The target is a response regulator from Cyanophyceae.

Target sequence: MSMQIPTQLSGVHVLLVEDEPDIAELLSFVLRDAGADVIEVPSASEALHHLTHYSPSIIVCNIRLPDMNGGELLKTIRFKQADISQQIPAIAVTSYSREYSWTEAIKAGFDRFLLKPIEPDQLVSEILSLVRC

Starting minibinder sequence: QSLFAGLSRRERRVLLRFFVQLYFELKEEAEERIRAGGEDPEEVLREFREAAALIKFLVRELFQ

Folding the sequences together gives this model.
Amino acid sequence: MSMQIPTQLSGVHVLLVEDEPDIAELLSFVLRDAGADVIEVPSASEALHHLTHYSPSIIVCNIRLPDMNGGELLKTIRFKQADISQQIPAIAVTSYSREYSWTEAIKAGFDRFLLKPIEPDQLVSEILSLVRC
Amino acid sequence: QSLFAGLSRRERRVLLRFFVQLYFELKEEAEERIRAGGEDPEEVLREFREAAALIKFLVRELFQ
Repeated sequence: MSMQIPTQLSGVHVLLVEDEPDIAELLSFVLRDAGADVIEVPSASEALHHLTHYSPSIIVCNIRLPDMNGGELLKTIRFKQADISQQIPAIAVTSYSREYSWTEAIKAGFDRFLLKPIEPDQLVSEILSLVRC
Repeated sequence: QSLFAGLSRRERRVLLRFFVQLYFELKEEAEERIRAGGEDPEEVLREFREAAALIKFLVRELFQ
């Protein structure tokens, strides 16, 4: 009975920070099918570079990245934007049993946490709940 | 011509979500098999990569 609106994320700009190319491609298909514009970056340094010229609606960030963990990245983003009075919502993607705990993601200040394996409808729903308007 | 040319947008979305979820479940299964031991990790990863390649192909076909 429940129906999903096909373009729930129209006008939403997602910065997807994901170092695994397969995952980045698959998640981008999900997000673009929902109507989002997606910029994929494979590392924290690339994310920071894009953020100097680009203001996404939301950041979706893997906790494990090749150059720093996603919590460190988010702290850096929050510190750099303190003077601009900008707050971009952020979703952490994590494996709670291997490399990171969700406690660490909470401490880093992420607004939402998604556990692997990622449920695509949940990802879209969590983004919508954070960017509504 | 898409492999899935006869499917509606709704049907394509259902398959997209299924294929993406399947990818993550197969990845987790492969990692568990490696952690459990008793199998050659390189063979487990090869198996996973072949399945992943098929999944990516199918997802791209949904959007032809």

Every structure and outcome here is a computed prediction, and none has been confirmed by experiment.

What do Arg13Tyr and Phe24Tyr do in the binder's first helix? Arg13 touches target Pro6 and forms a salt bridge with Asp33, while Phe24 rests against target Ile23, Leu27, Pro117 and Ile118.

Result: The mutant ranks far worse, so the starting design remains the parent sequence. Tyr13 turns to target Met3 and Asp121, and Tyr24 meets only Lys116 and Pro117. Losing both the salt bridge and hydrophobic contact probably hurts.

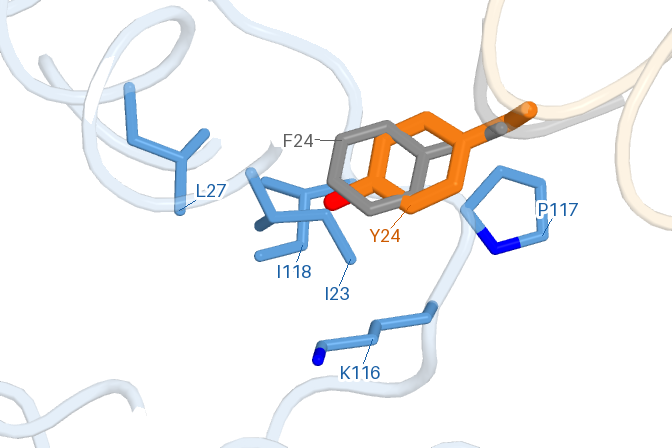
Phe24Tyr near target Ile23, Leu27 and Pro117, with the old side chain gray, the new one orange and target residues blue. The close-ups each come from a single predicted structure, whose polar contacts are dashed; only those that persist from model to model count as bonds in the text.

What if Phe24Tyr is paired instead with Lys27Arg, replacing a lysine that touches target Ile23 and bridges to Glu20?

Result: Predicted binding is reduced. Tyr24 loses target Leu27 and Ile118. Arg27 keeps the bridge but approaches target Lys116, where like charges may repel.

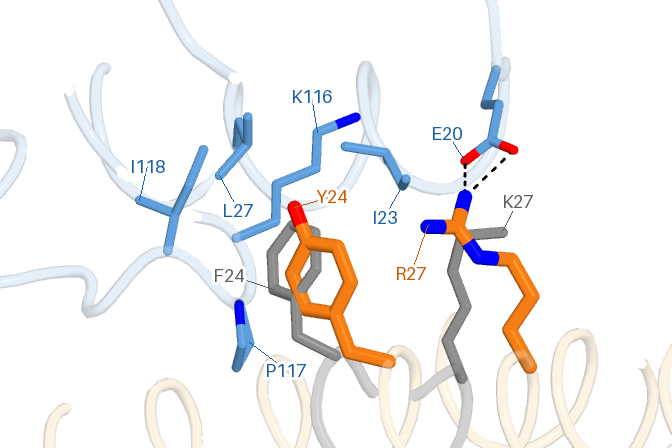
Phe24Tyr and Lys27Arg near target Glu20, Ile23 and Lys116.

How do Tyr23Asp, Glu31Asp and Arg35His fare in the first helix? Tyr23 lies against target Asp22, Ile23 and Leu26, Glu31 has no steady partner, and Arg35 sits near the like-charged target Arg98.

Result: The mutant ranks much worse and cannot be placed reliably. Swapping a ring for a negative charge beside target Asp22 is a plausible cause.

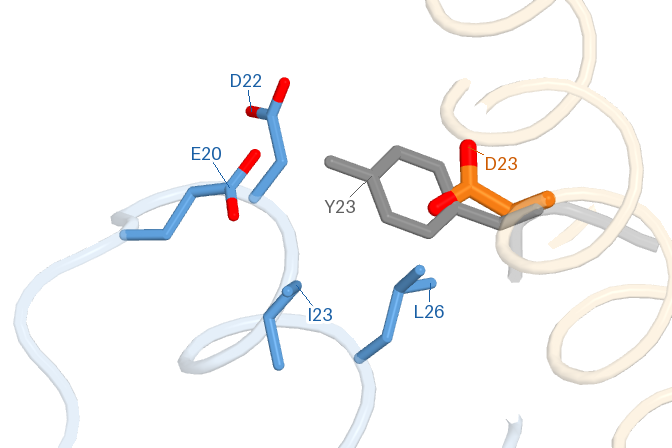
Tyr23Asp near target Asp22, Ile23 and Leu26.

What about Leu16Phe, Val20Glu and Phe24Ile, along one face of that helix? Leu16 touches target Phe29, Val30 and Asp33, Val20 touches Leu26, Val30 and Pro120, and Phe24 covers the patch around Ile23.

Result: The trio is predicted to destabilize the complex greatly. The binder shifts, with Phe16 taking Val20's former partners, Glu20 hydrogen-bonding to the target's Ile118 backbone, and Ile24 reaching only Lys116 and Pro117. A charge probably suits this nonpolar surface poorly.

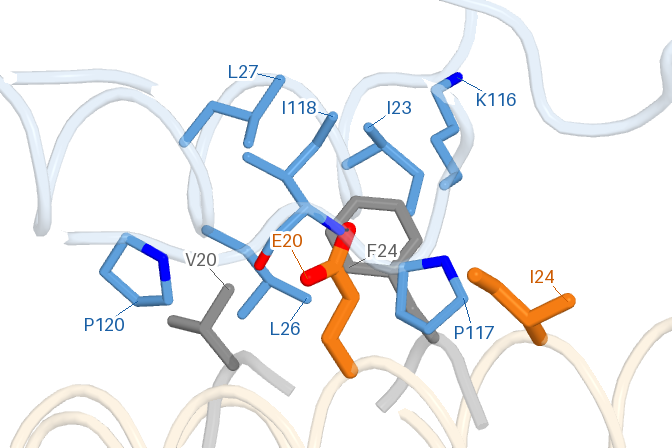
Val20Glu and Phe24Ile near target Leu26, Pro117 and Ile118.

What happens with Arg13Asn and Tyr23Trp, which replace the partners of target Asp33 and of the Asp22, Ile23 and Leu26 patch?

Result: Predicted binding is sharply reduced. Trp23 keeps the same neighbors, but Asn13 only grazes Asp33, making the lost bridge the likelier cause.

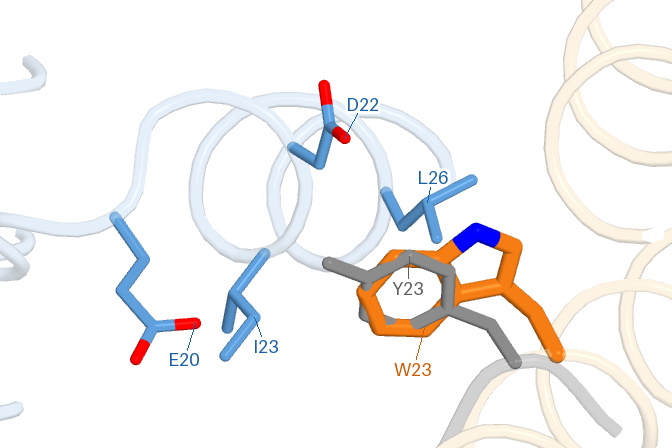
Tyr23Trp near target Asp22, Ile23 and Leu26.

How does the binder respond to Arg17Glu, Glu25Gln and, in its second helix, Phe63Asn? Arg17 touches target Pro120 and bridges to Asp121, binder Glu25 touches target Pro117, and Phe63 meets target Phe29 and Asp33.

Result: It ranks worse. Glu17 hydrogen-bonds to the backbone of target Asp121 but brings like charges together, Gln25 loses contact, and Asn63 keeps only Phe29. Repulsion and the missing ring may both contribute.

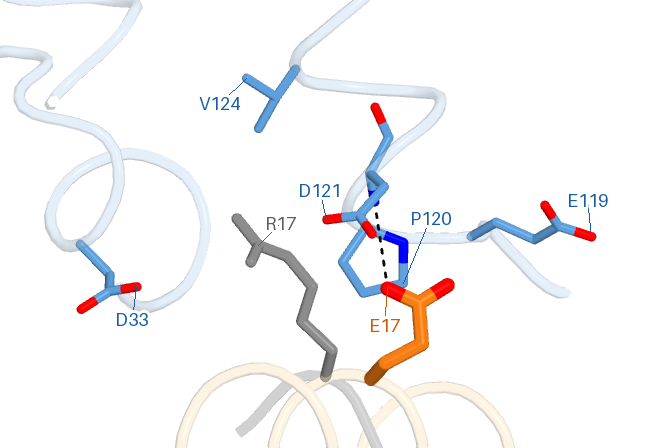
Arg17Glu near target Pro120 and Asp121.

What of Arg17Lys and Phe63Tyr, at the same sites beside target Asp121 and Phe29?

Result: Predicted binding is improved, and this mutant becomes the parent sequence. Lys17 retains the salt bridge, while Tyr63 keeps the ring's contacts and adds a hydrogen bond to target Asp33. Binder Tyr23 also gains one to target Asp22. Preserving the chemistry while adding polar contacts may explain the gain.

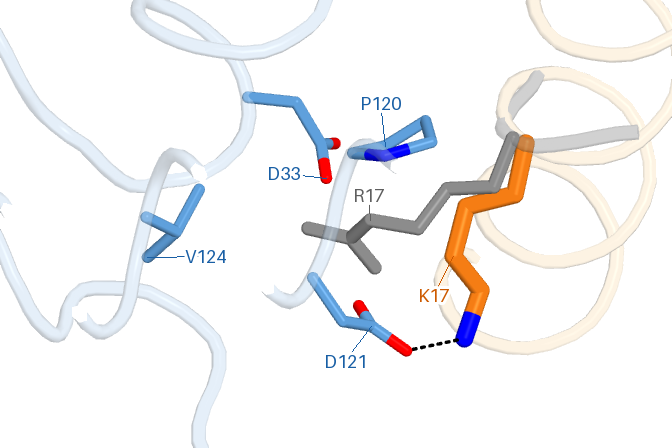
Arg17Lys near target Pro120 and Asp121.

What follows from Arg10Tyr and Val20Trp in the first helix? Arg10 has no steady partner, and Val20 now touches only target Pro120.

Result: A large destabilization is predicted. Tyr10 meets target Met3, and Trp20 reaches Leu26, Leu27, Val30, Ile118 and Pro120. Binder Leu16, however, loses target Phe29 and Asp33, suggesting that the bulky ring displaces its helix.

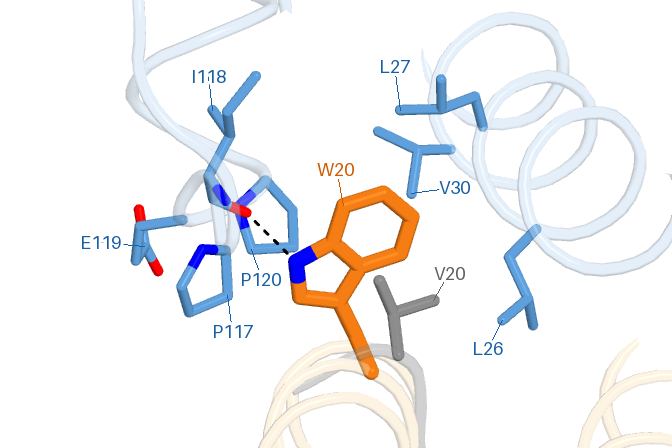
Val20Trp near target Leu26, Val30 and Ile118.

How do Arg9Leu, Ala52Asn and Arg60Val fare? In the first helix, Arg9 hydrogen-bonds to the backbone of target Pro6 and Asp33. In the second, Ala52 grazes target Asp22, and Arg60 touches target Phe29 and bridges to the target's Glu25.

Result: The mutant ranks far worse, with no dependable placement. Neither leucine nor valine can supply an arginine's polar bonds, which may be why.

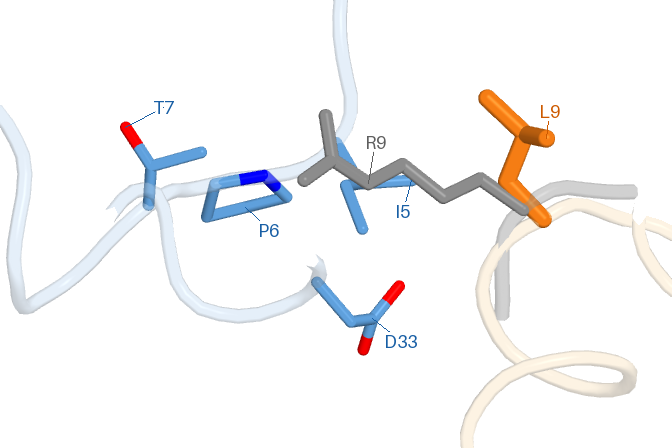
Arg9Leu near target Pro6 and Asp33.

What about Arg9Gln, Arg10Leu and Arg13Ile together? Arg9 and Arg13 both hydrogen-bond to the backbone of target Pro6 and Asp33, Arg13 adds its salt bridge, and Arg10 is unpartnered.

Result: Predicted binding is greatly reduced. Gln9 brushes target Pro6, Leu10 brushes Met3, and Ile13 lies against Pro6. Leaving Asp33 without these polar partners is the likely cost.

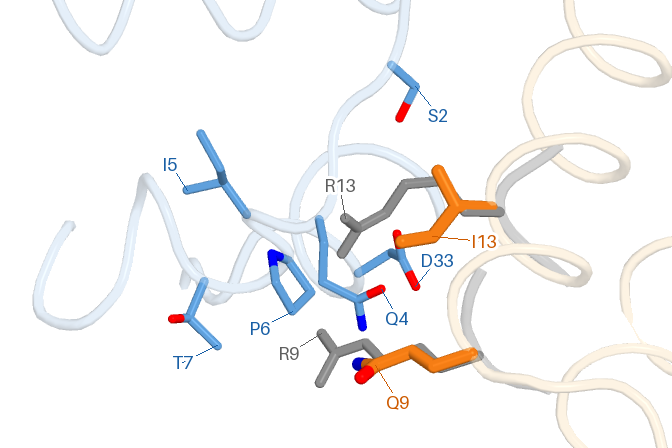
Arg9Gln and Arg13Ile near target Pro6 and Asp33.

What do Gln21Asn and Tyr63Phe do? Gln21, in the first helix, touches target Pro120 and hydrogen-bonds to Glu119, while Tyr63 hydrogen-bonds to target Asp33.

Result: The ranking is essentially unchanged, and the parent sequence stays. Asn21 makes only glancing contacts, and Phe63 still meets target Phe29 and Asp33. Both hydrogen bonds disappear, so neither seems essential.

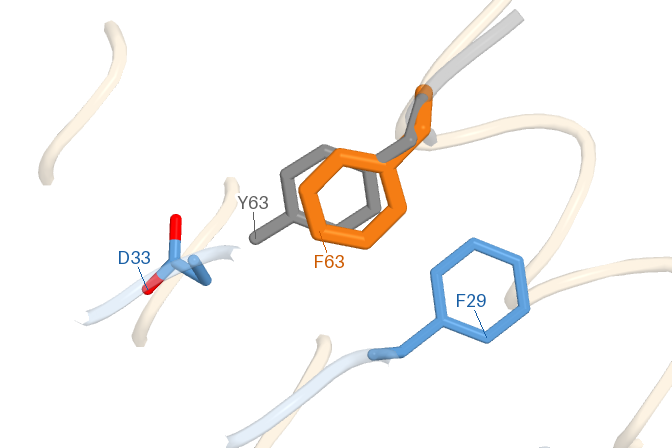
Tyr63Phe near target Phe29 and Asp33.

What happens with Leu16Phe, Arg60Lys and Tyr63Asp? All three original residues touch target Phe29, and Leu16 and Tyr63 also meet Asp33.

Result: The mutant ranks much worse, and its position on the target is uncertain. Disturbing the packing around Phe29 and putting an acid near Asp33 could both be responsible.

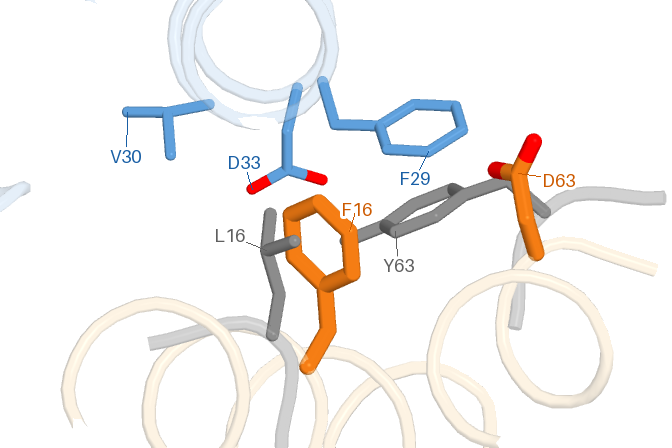
Leu16Phe and Tyr63Asp near target Phe29, Val30 and Asp33.

How about Ala5Ser, Arg13His and Glu42Ala? Arg13 bridges to target Asp33, whereas Ala5, in a loop, and Glu42, in the second helix, have no steady partners.

Result: Predicted binding is about the same, and the mutations are not kept. Ser5 and Ala42 stay clear of the target. His13 hydrogen-bonds to Asp33, which suggests that a polar link can stand in for the salt bridge.

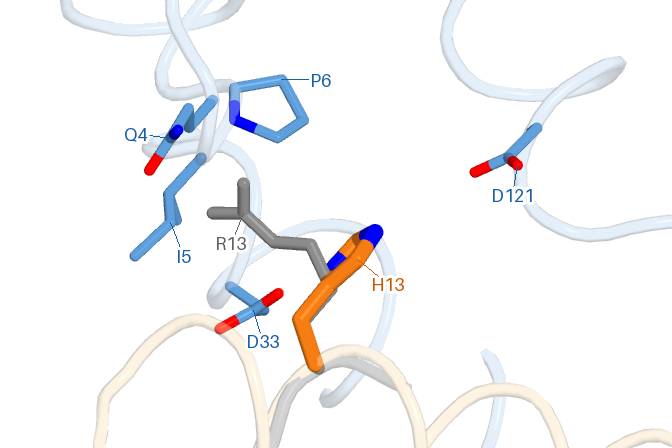
Arg13His near target Pro6 and Asp33.

What is the effect of Arg10His and Tyr23Asn? Arg10 is unpartnered, while Tyr23 hydrogen-bonds to target Asp22 and lies against Ile23 and Leu26.

Result: The pair is predicted to destabilize the complex strongly. His10 finds no partner, and Asn23 retains only Leu26, so the lost ring and its hydrogen bond are the probable cause.

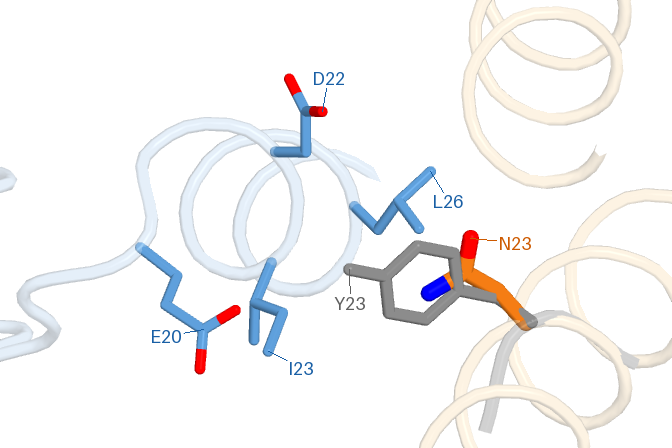
Tyr23Asn near target Asp22, Ile23 and Leu26.

What do Lys17Tyr, Phe24Trp and Ala53Asp bring? Lys17 bridges to target Asp121, Phe24 touches target Ile23, Lys116, Pro117 and Ile118, and Ala53, in the second helix, has no steady contact.

Result: The mutant ranks better and becomes the parent sequence. Tyr17 gives up the bridge but spans target Val30, Pro120 and Asp121. Trp24 keeps its neighbors except Ile118, and Asp53 remains unpartnered. Broader aromatic packing may help, though Tyr24 had the same partners as Trp24 in a poorer mutant, so contacts alone do not explain the gain.

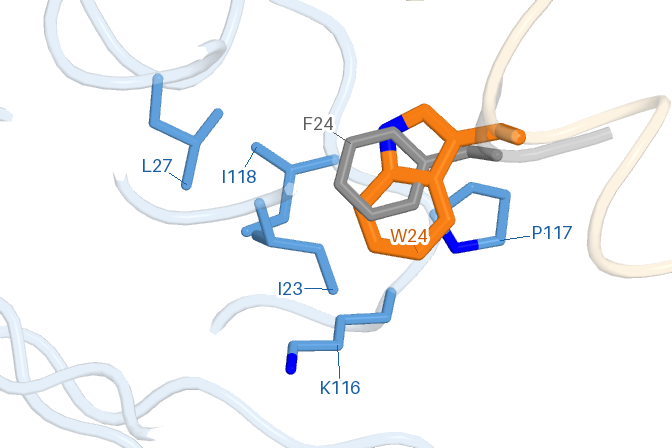
Phe24Trp near target Ile23, Lys116 and Pro117.

How do Tyr23Trp and Trp24Asp fare? Both original rings touch target Ile23, with Tyr23 also bonding to Asp22 and Trp24 meeting Lys116 and Pro117.

Result: Predicted binding is heavily reduced, and no reliable arrangement emerges. Aspartate probably cannot replace a ring on this largely nonpolar patch, though Trp23 may share the blame.

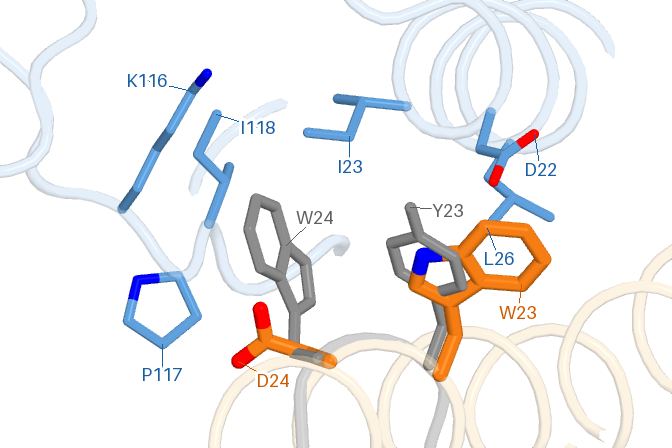
Tyr23Trp and Trp24Asp, overlaid on the parent's pose, near target Asp22, Ile23 and Pro117.

The best design carries Arg17Tyr, Phe24Trp, Ala53Asp and Phe63Tyr. It ranks far better than the start, and its interface is predicted with confidence.

Final sequence: QSLFAGLSRRERRVLLYFFVQLYWELKEEAEERIRAGGEDPEEVLREFREAADLIKFLVRELYQ

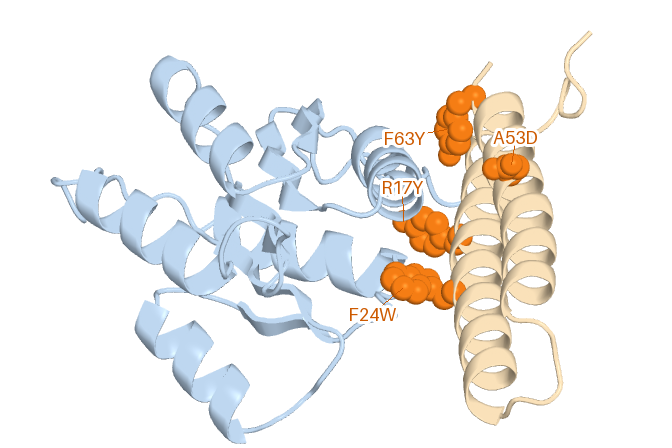
The final complex, with the target pale blue, the binder pale orange and side chains that differ from the start as orange spheres.

Most mutations came in groups, so individual preferences are inferences. The predictions favor a hydrophobic center: binder Leu16 and Val59 against target Phe29, a compact Val20 by Pro120, Tyr23 over Ile23 and Leu26, and tryptophan or phenylalanine at 24 by Pro117. Binder position 63 suits tyrosine or phenylalanine, and 17 accepts tyrosine or a positive side chain.

Around that center, they favor partners for the target's acids: binder Arg9 and either arginine or histidine at 13 for Asp33, Lys27 for Glu20, Arg49 and Lys56 for Asp22, and Arg60 for target Glu25. They disfavor acids at binder positions 17, 20, 23, 24 and 63, extra bulk at 16 or 20, and losing the ring at 23 or the polar link from 13 to target Asp33.